# Side-chain chemistry of a minibinder against a tetratricopeptide repeat protein

A helical surface that mixes hydrophobic side chains with lysine and arginine poses a double problem: a binder must cover the nonpolar groups without stranding the charges. The target, a tetratricopeptide repeat-containing protein from Desulfovibrio sp. X2, presented such a site to a 91-residue minibinder.

Target sequence: MEPAAETANDTGEMTMCACKTLGGLIRAGMDSFNAGDGDAALEQLNDALALSGRIGSQVHQAKIRCNLALVLSHAGNISAAVRHYRTAISLVEGRLGADHPLLDRMRRSVGTFLTDAA

Starting binder: MSTEKFSAIVEKILDELLKAVEESKKTGDKEKARKKVDNALSNLDKLFNSTDDEDNKLYVTVYVFVFLIEFKKNGFSAALLKALMRFTAKL

A model of the two together, with the target as the first chain:
């Protein structure tokens, strides 16, 4: 039995493999962050972000940008954190509609990143 | 389940969690807050897996993140923050 990670073979269903890879990158990024390796976290989450763009998943992009905002805020890069979070707000608005109560909560929480800068 | 009903259940779970955390902040009992957080996250996990609707999944995921941000501003313990972040990795 091969000890290496399973690779996609001749299935022709690259979207499923891409989504599995995407989940793995997000998890690896947050595990790196929890271990204190913020540089690895950012690299892995940025790889996940690029992949989400290639497969066209706005749902995954919104999740990934929220995680990036948290990691960047912790690293002191508040302007980048706010930019990612505001983009996530726009994605959520496009998916759930402008009247969804989640948007009010997201908009009110933007200021939390700014206070974190102190 | 309708989006409105789904959203109401999510909001109720997180609102009850937030209230419990606020009360424990006043009393200093962070372990009680951690237990209520773990219970609420278990319920959210079940709710997340009970639907195939990507919009409802997005709602749960992002709402947990909003709660995580609010949790951070309240200065909660590193253990509580780590538990929340581990949970977001599985969504």
């Amino acid at each position: 039995m091969e000890p290496a990670a399973e690779t996609a073979n001749d299935t022709g269903e690259m979207t499923m493999c891409a989504c599995k890879t995407l989940g793995g990158l997000i998890r690896a990024g947050m595990d790196s962050f929890n271990a204190g390796d913020g540089d690895a976290a950012l690299e892995q989450l940025n790889d996940a972000l690029a992949l989400s763009g290639r497969i066209g998943s706005q749902v995954h992009q919104a999740k990934i940008r929220c995680n990036l905002a948290l990691v960047l805020s912790h690293a002191g890069n508040i302007s980048a954190a706010v930019r990612h979070y505001r983009t996530a707000i726009s994605l959520v608005e496009g998916r759930l509609g402008a009247d969804h109560p989640l948007l009010d909560r997201m908009r009110r929480s933007v200021g939390t990143f700014l206070t974190d800068a102190a | 389940m309708s989006t409105e009903k789904f959203s109401a259940i999510v909001e109720k779970i997180l609102d009850e969690l937030l209230k419990a955390v606020e009360e424990s902040k006043k009393t200093g009992d962070k372990e009680k807050a951690r237990k209520k957080v773990d219970n609420a996250l278990s319920n959210l996990d079940k709710l997340f897996n009970s639907t195939d609707d990507e919009d409802n999944k997005l709602y749960v995921t992002v709402y947990v993140f909003v709660f995580l941000i609010e949790f951070k501003k309240n200065g909660f313990s590193a253990a509580l923050l780590k538990a929340l972040m581990r949970f977001t990795a599985k969504l």

All structures and changes in binding were computed, and none was confirmed by measurement. Each step was compared with its parent, the best design up to that point.

## The face of helix 3

The first step combined p.Phe65Glu and p.Ile69Asn. Binder Phe65 had rested against target Cys66, Leu70 and Tyr85, and Ile69 against target Tyr85, Thr112 and Phe113. The substitutions lowered predicted affinity and were dropped. Glutamate reached only target Lys63 and Cys66, and asparagine only Phe113, suggesting that polar groups suited this largely hydrophobic patch poorly.

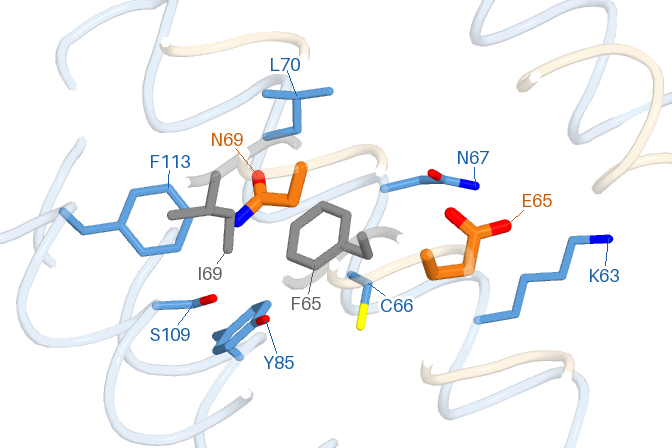
Substitutions p.Phe65Glu and p.Ile69Asn, with old side chains gray, new ones orange, and target residues including Cys66, Leu70 and Phe113 blue. The close-ups each come from a single predicted structure, whose polar contacts are dashed; the text counts only contacts that most of the models share.

Next came p.Tyr63Pro and p.Leu68Val. Binder Tyr63 had contacted target Leu102 and hydrogen-bonded to Arg105, while binder Leu68 met target Leu70. The computed verdict was neutral, and the parent stayed. Valine kept its partner, and proline met target Leu102 and Met106 as the binder shifted, a rearrangement that may have offset the missing aromatic ring.

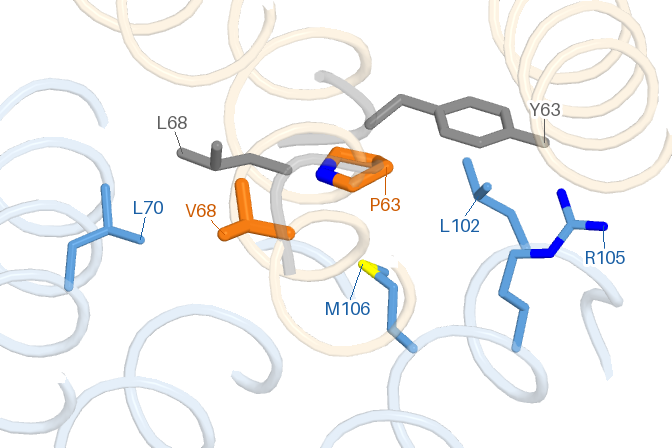
Substitutions p.Tyr63Pro and p.Leu68Val with target Leu70, Leu102, Arg105 and Met106.

The pair p.Tyr59Ile and p.Val62Met replaced a tyrosine lying against target His100 and Leu102 and a valine against target Val92, Leu102 and Met106. A large enhancement of predicted binding followed, and both were carried forward. Isoleucine met target Leu96 and His100; methionine kept the valine's partners and added target Ala62, Lys63 and Cys66. Its longer, flexible chain probably filled more space, although the two contributions were not separated.

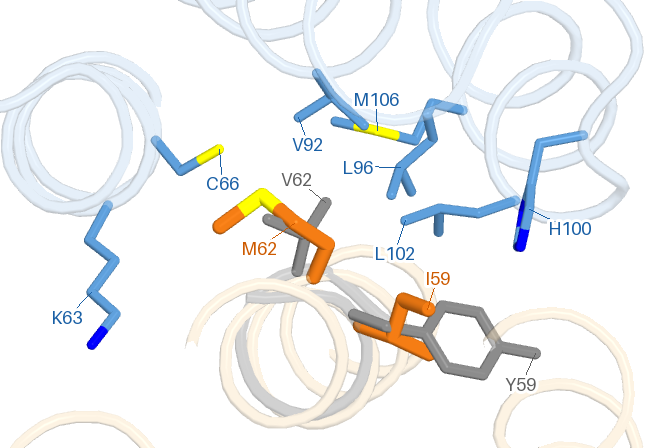
Substitutions p.Val62Met and p.Tyr59Ile with target Cys66, Val92, Leu96, His100 and Met106.

## Helix 1 and the flanks of helix 3

Substitutions p.Ser7Gln and p.Lys72Leu altered a serine that grazed target His100, Pro101 and Leu102 and a lysine that grazed target Leu70 and His74. They left modelled affinity about unchanged and were not kept. Glutamine settled against target His100 and Pro101, and leucine against Leu70, but binder Thr3 lost its hydrogen bonds to target His100, perhaps cancelling any benefit.

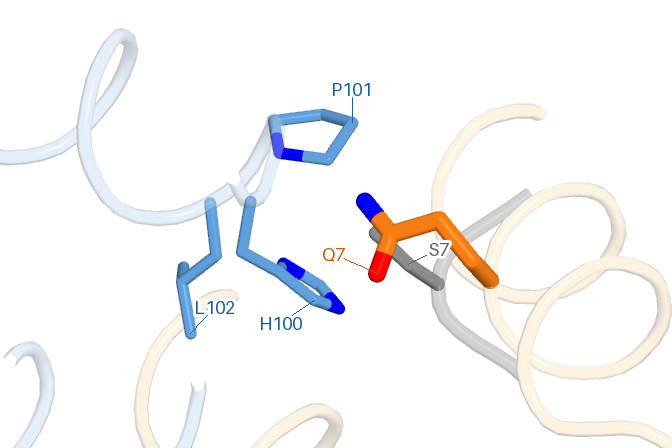
Substitution p.Ser7Gln with target His100, Pro101 and Leu102.

The following step paired p.Lys72Leu with p.Lys73Gly, at a lysine that had touched target Asp116. The predicted verdict was neutral, leaving the parent in place. Neither new residue held a stable contact, which suggested that these lysines contributed little.

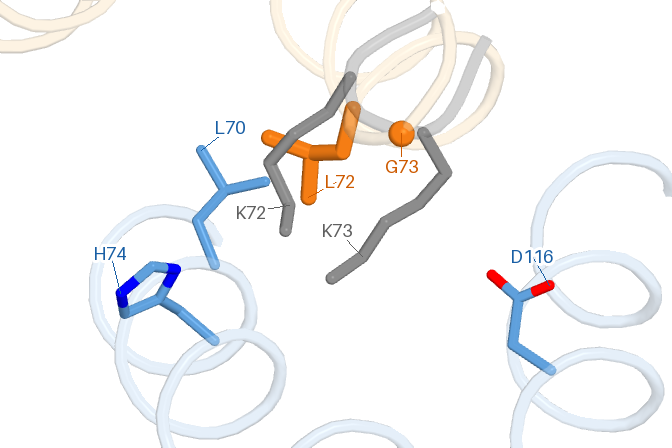
Substitutions p.Lys73Gly and p.Lys72Leu with target Leu70, His74 and Asp116.

The reversion p.Ile59Tyr, at the contact with target Leu96 and His100, accompanied p.Leu68Met, at the contact with target Leu70. Predicted binding was impaired, and both were discarded. Methionine still met target Leu70, but tyrosine lost Leu96, and the hydrogen bonds from binder Thr3 disappeared. The more compact isoleucine plausibly fitted this corner better.

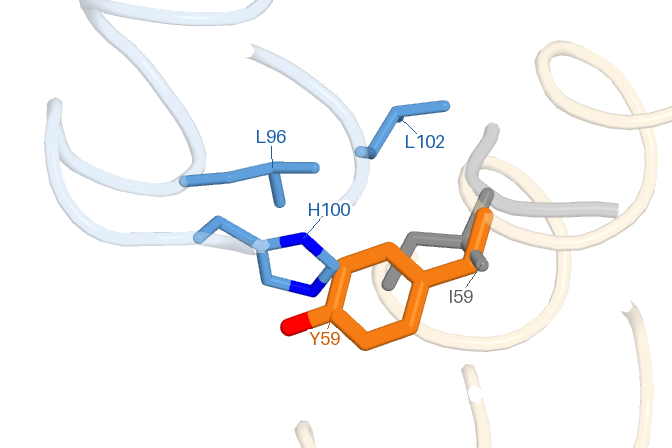
Substitution p.Ile59Tyr with target Leu96, His100 and Leu102.

Neither residue replaced by p.Leu14Val and p.Lys90Leu had a persistent target contact. The pair raised predicted affinity and gave the new parent. Valine only brushed target Arg105 and the new leucine made no stable contact, yet binder Glu11 and Asp15 now formed salt bridges with that arginine. Helix 1 may have settled differently; the substituted residues' own contacts did not explain the gain.

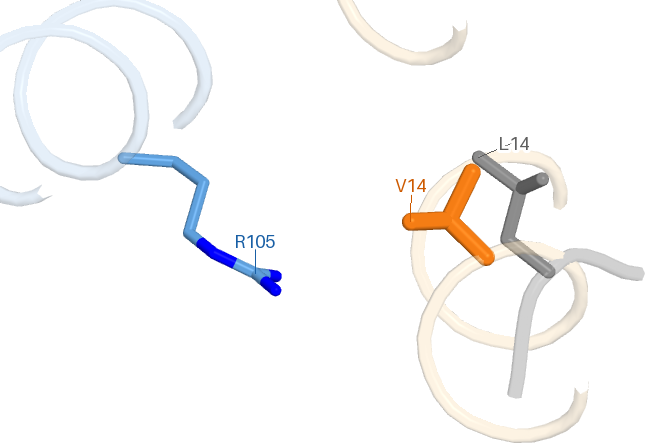
Substitution p.Leu14Val with target Arg105.

## The central patch and its rim

Substitutions p.Phe65Val and p.Val66Leu changed adjacent residues: the ring had covered target Lys63, Cys66, Asn67 and Leu70, and the valine target Arg105 and Met106. The computed verdict was a large loss, so the parent stood. Binder Val65 retained only target Cys66, whereas binder Leu66 kept both partners. Lost aromatic packing, crowding by leucine, or both could have been responsible.

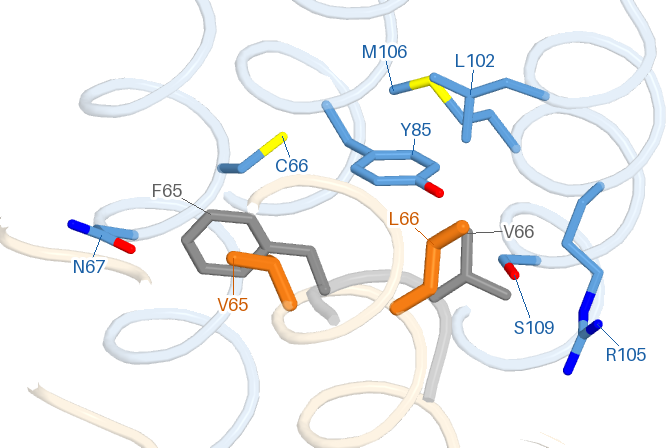
Substitutions p.Val66Leu and p.Phe65Val with target Cys66, Asn67, Arg105 and Met106.

The binder was then changed by p.Ser7Gln, at the serine skirting target His100, and p.Tyr63Gln, at the ring against target Leu102 and Arg105. Modelled binding weakened, and neither was retained. Binder Gln7 gained packing, but Gln63 reached only target Leu102. Since p.Ser7Gln had appeared in a neutral pair, glutamine at position 63 was the likelier cause.

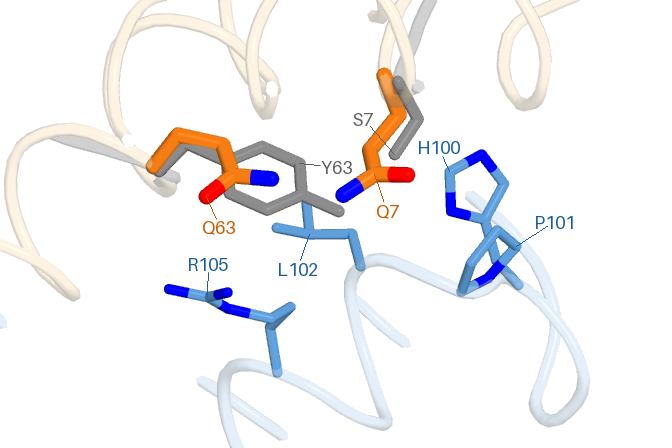
Substitutions p.Ser7Gln and p.Tyr63Gln with target His100, Pro101, Leu102 and Arg105.

## Helix 4 and the surroundings of target Arg105

Before p.Leu18Glu and p.Thr88Arg, the leucine had grazed target Arg105 and the threonine had hydrogen-bonded to target Lys63 and Asn67. The substitutions reduced expected affinity and were set aside. Glutamate formed a salt bridge with target Arg105 while binder Glu70 lost its own, and the new arginine lost the threonine's bonds. One bridge had apparently been traded for another as a polar anchor disappeared.

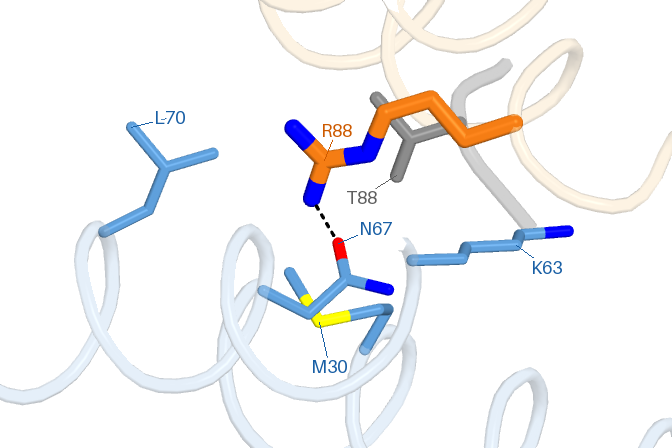
Substitution p.Thr88Arg with target Met30, Lys63 and Asn67.

Substitution p.Leu18Glu returned alongside p.Phe87Tyr, at a residue without a lasting target contact. The verdict was a predicted loss, and the parent remained. The glutamate bridge formed again, tyrosine found no partner, and binder Thr3 lost its hydrogen bonds to target His100. Another carboxylate may have been unhelpful beside an arginine already well paired.

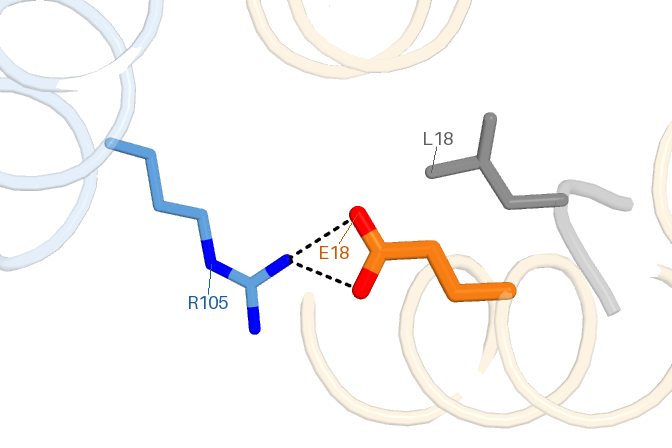
Substitution p.Leu18Glu with target Arg105.

Combining p.Val66Leu with p.Thr88Arg altered the valine against target Arg105 and Met106 and the threonine bonded to target Lys63 and Asn67. Predicted binding was severely impaired, and the pair was rejected. Leucine kept the same partners, arginine had none, and the binder moved on the target. Both larger side chains may have disturbed the fit.

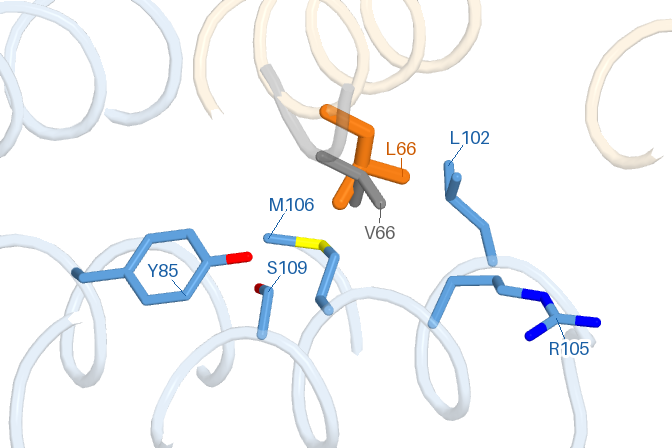
Substitution p.Val66Leu with target Tyr85, Arg105 and Met106.

## From the polar edge to the centre

The next step joined p.Asp55Ser to p.Tyr63Ile. The aspartate had formed a salt bridge with target Arg95 and touched Leu96; the tyrosine had lain against target Leu102 and Arg105. Computed affinity fell, and neither was kept. Serine hydrogen-bonded to target Arg95, and isoleucine exchanged target Arg105 for Met106. Losing the charge pair was a plausible cost, inseparable here from the altered packing.

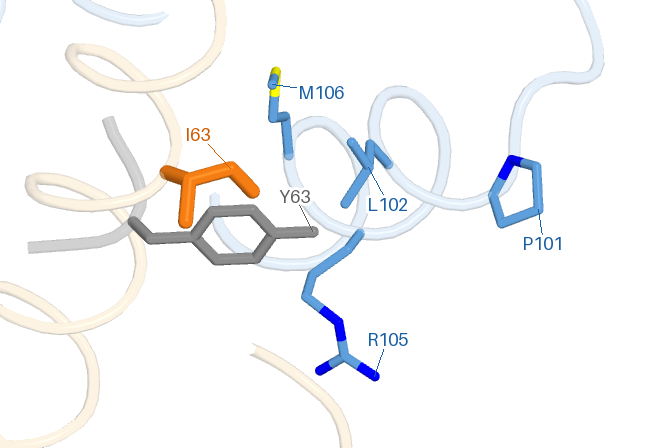
Substitution p.Tyr63Ile with target Leu102, Arg105 and Met106.

Substitutions p.Glu54Lys and p.Leu68Met replaced a glutamate skimming target Val59 and Arg95 and the leucine on target Leu70. The modelled verdict was neutral, and the parent was retained. Lysine scarcely reached target Arg95 and methionine preserved the leucine's contact, suggesting that both positions were tolerant and that p.Ile59Tyr had caused the earlier loss.

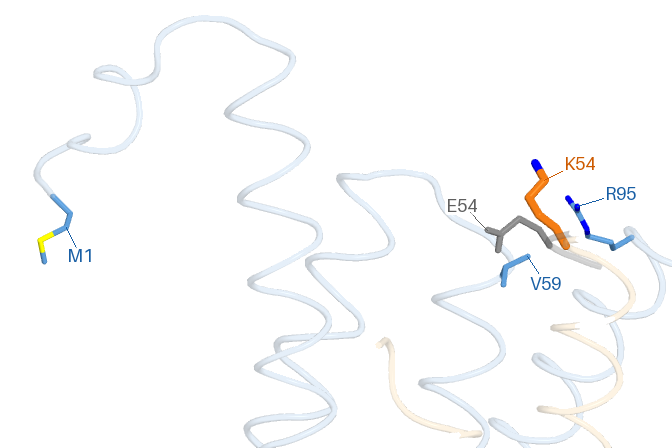
Substitution p.Glu54Lys with target Val59 and Arg95.

With p.Glu4Ser and p.Glu11Met, the binder changed at one glutamate against target His100 and Pro101 and another bridged to target Arg105. Impaired binding was predicted, and both were dropped. Serine kept only target Pro101 and methionine had no stable partner, so reduced packing or the missing bridge probably mattered.

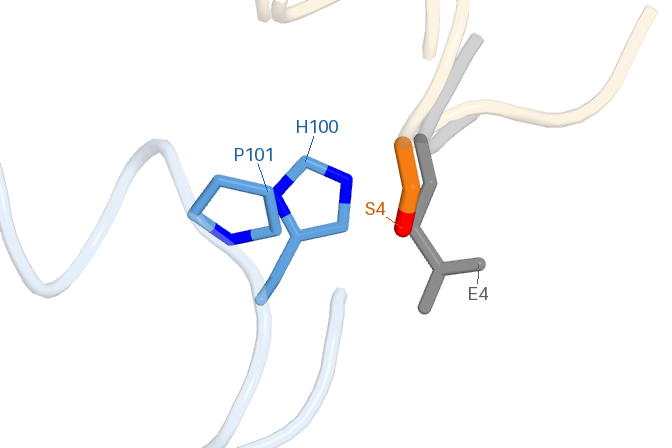
Substitution p.Glu4Ser with target His100 and Pro101.

The pair p.Phe65Leu and p.Leu81Tyr replaced the ring spanning target Lys63, Cys66, Asn67 and Leu70 and a leucine grazing target Phe33 and His74. It lowered predicted affinity and was not adopted. Tyrosine remained marginal, while binder Leu65 reached only target Cys66, suggesting that hydrophobicity alone could not replace a broad ring.

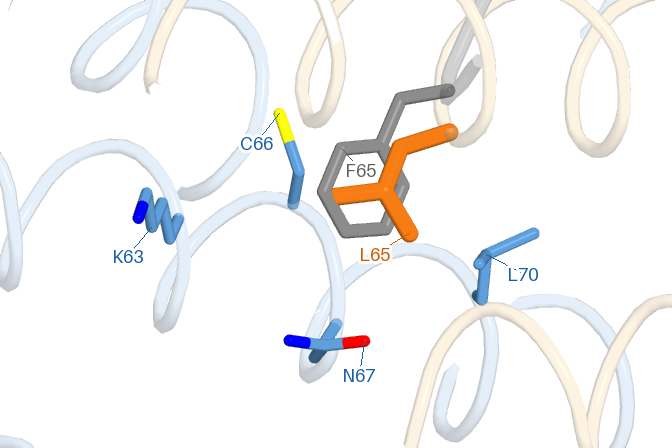
Substitution p.Phe65Leu with target Lys63, Cys66, Asn67 and Leu70.

## The whole interface

The best design carried p.Leu14Val, p.Tyr59Ile, p.Val62Met and p.Lys90Leu. It had a confidently modelled interface and was predicted to bind far better than the starting binder.

Final binder: MSTEKFSAIVEKIVDELLKAVEESKKTGDKEKARKKVDNALSNLDKLFNSTDDEDNKLIVTMYVFVFLIEFKKNGFSAALLKALMRFTALL

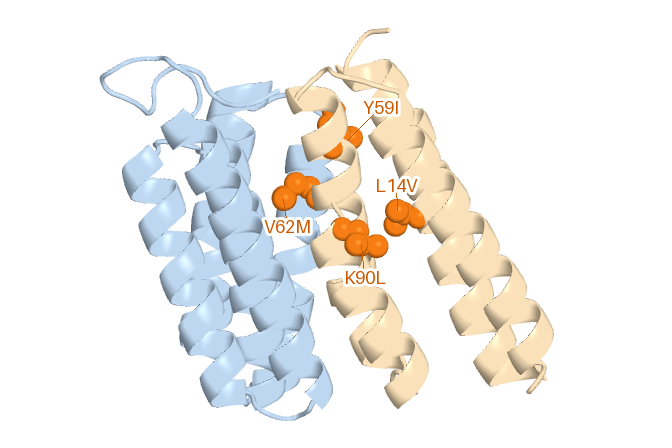
The final complex, with the target pale blue, the binder pale orange and side chains differing from the start as orange spheres.

The predictions favored a hydrophobic face on binder helix 3: compact Ile59, long and flexible Met62, aromatic Phe65, small Val66 and nonpolar Ile69. Around it, they favored binder Asp55 opposite target Arg95; binder Glu11, Asp15 and Glu70 around target Arg105; binder Thr3 and Glu4 beside target His100; and binder Thr88 bonded to target Lys63 and Asn67. Binder positions 54, 68, 72 and 73 appeared tolerant. Although paired substitutions left individual effects uncertain, the predictions argued against smaller or charged residues at binder position 65, added bulk at 66 and 88, glutamine or isoleucine at 63, and a further acid at 18.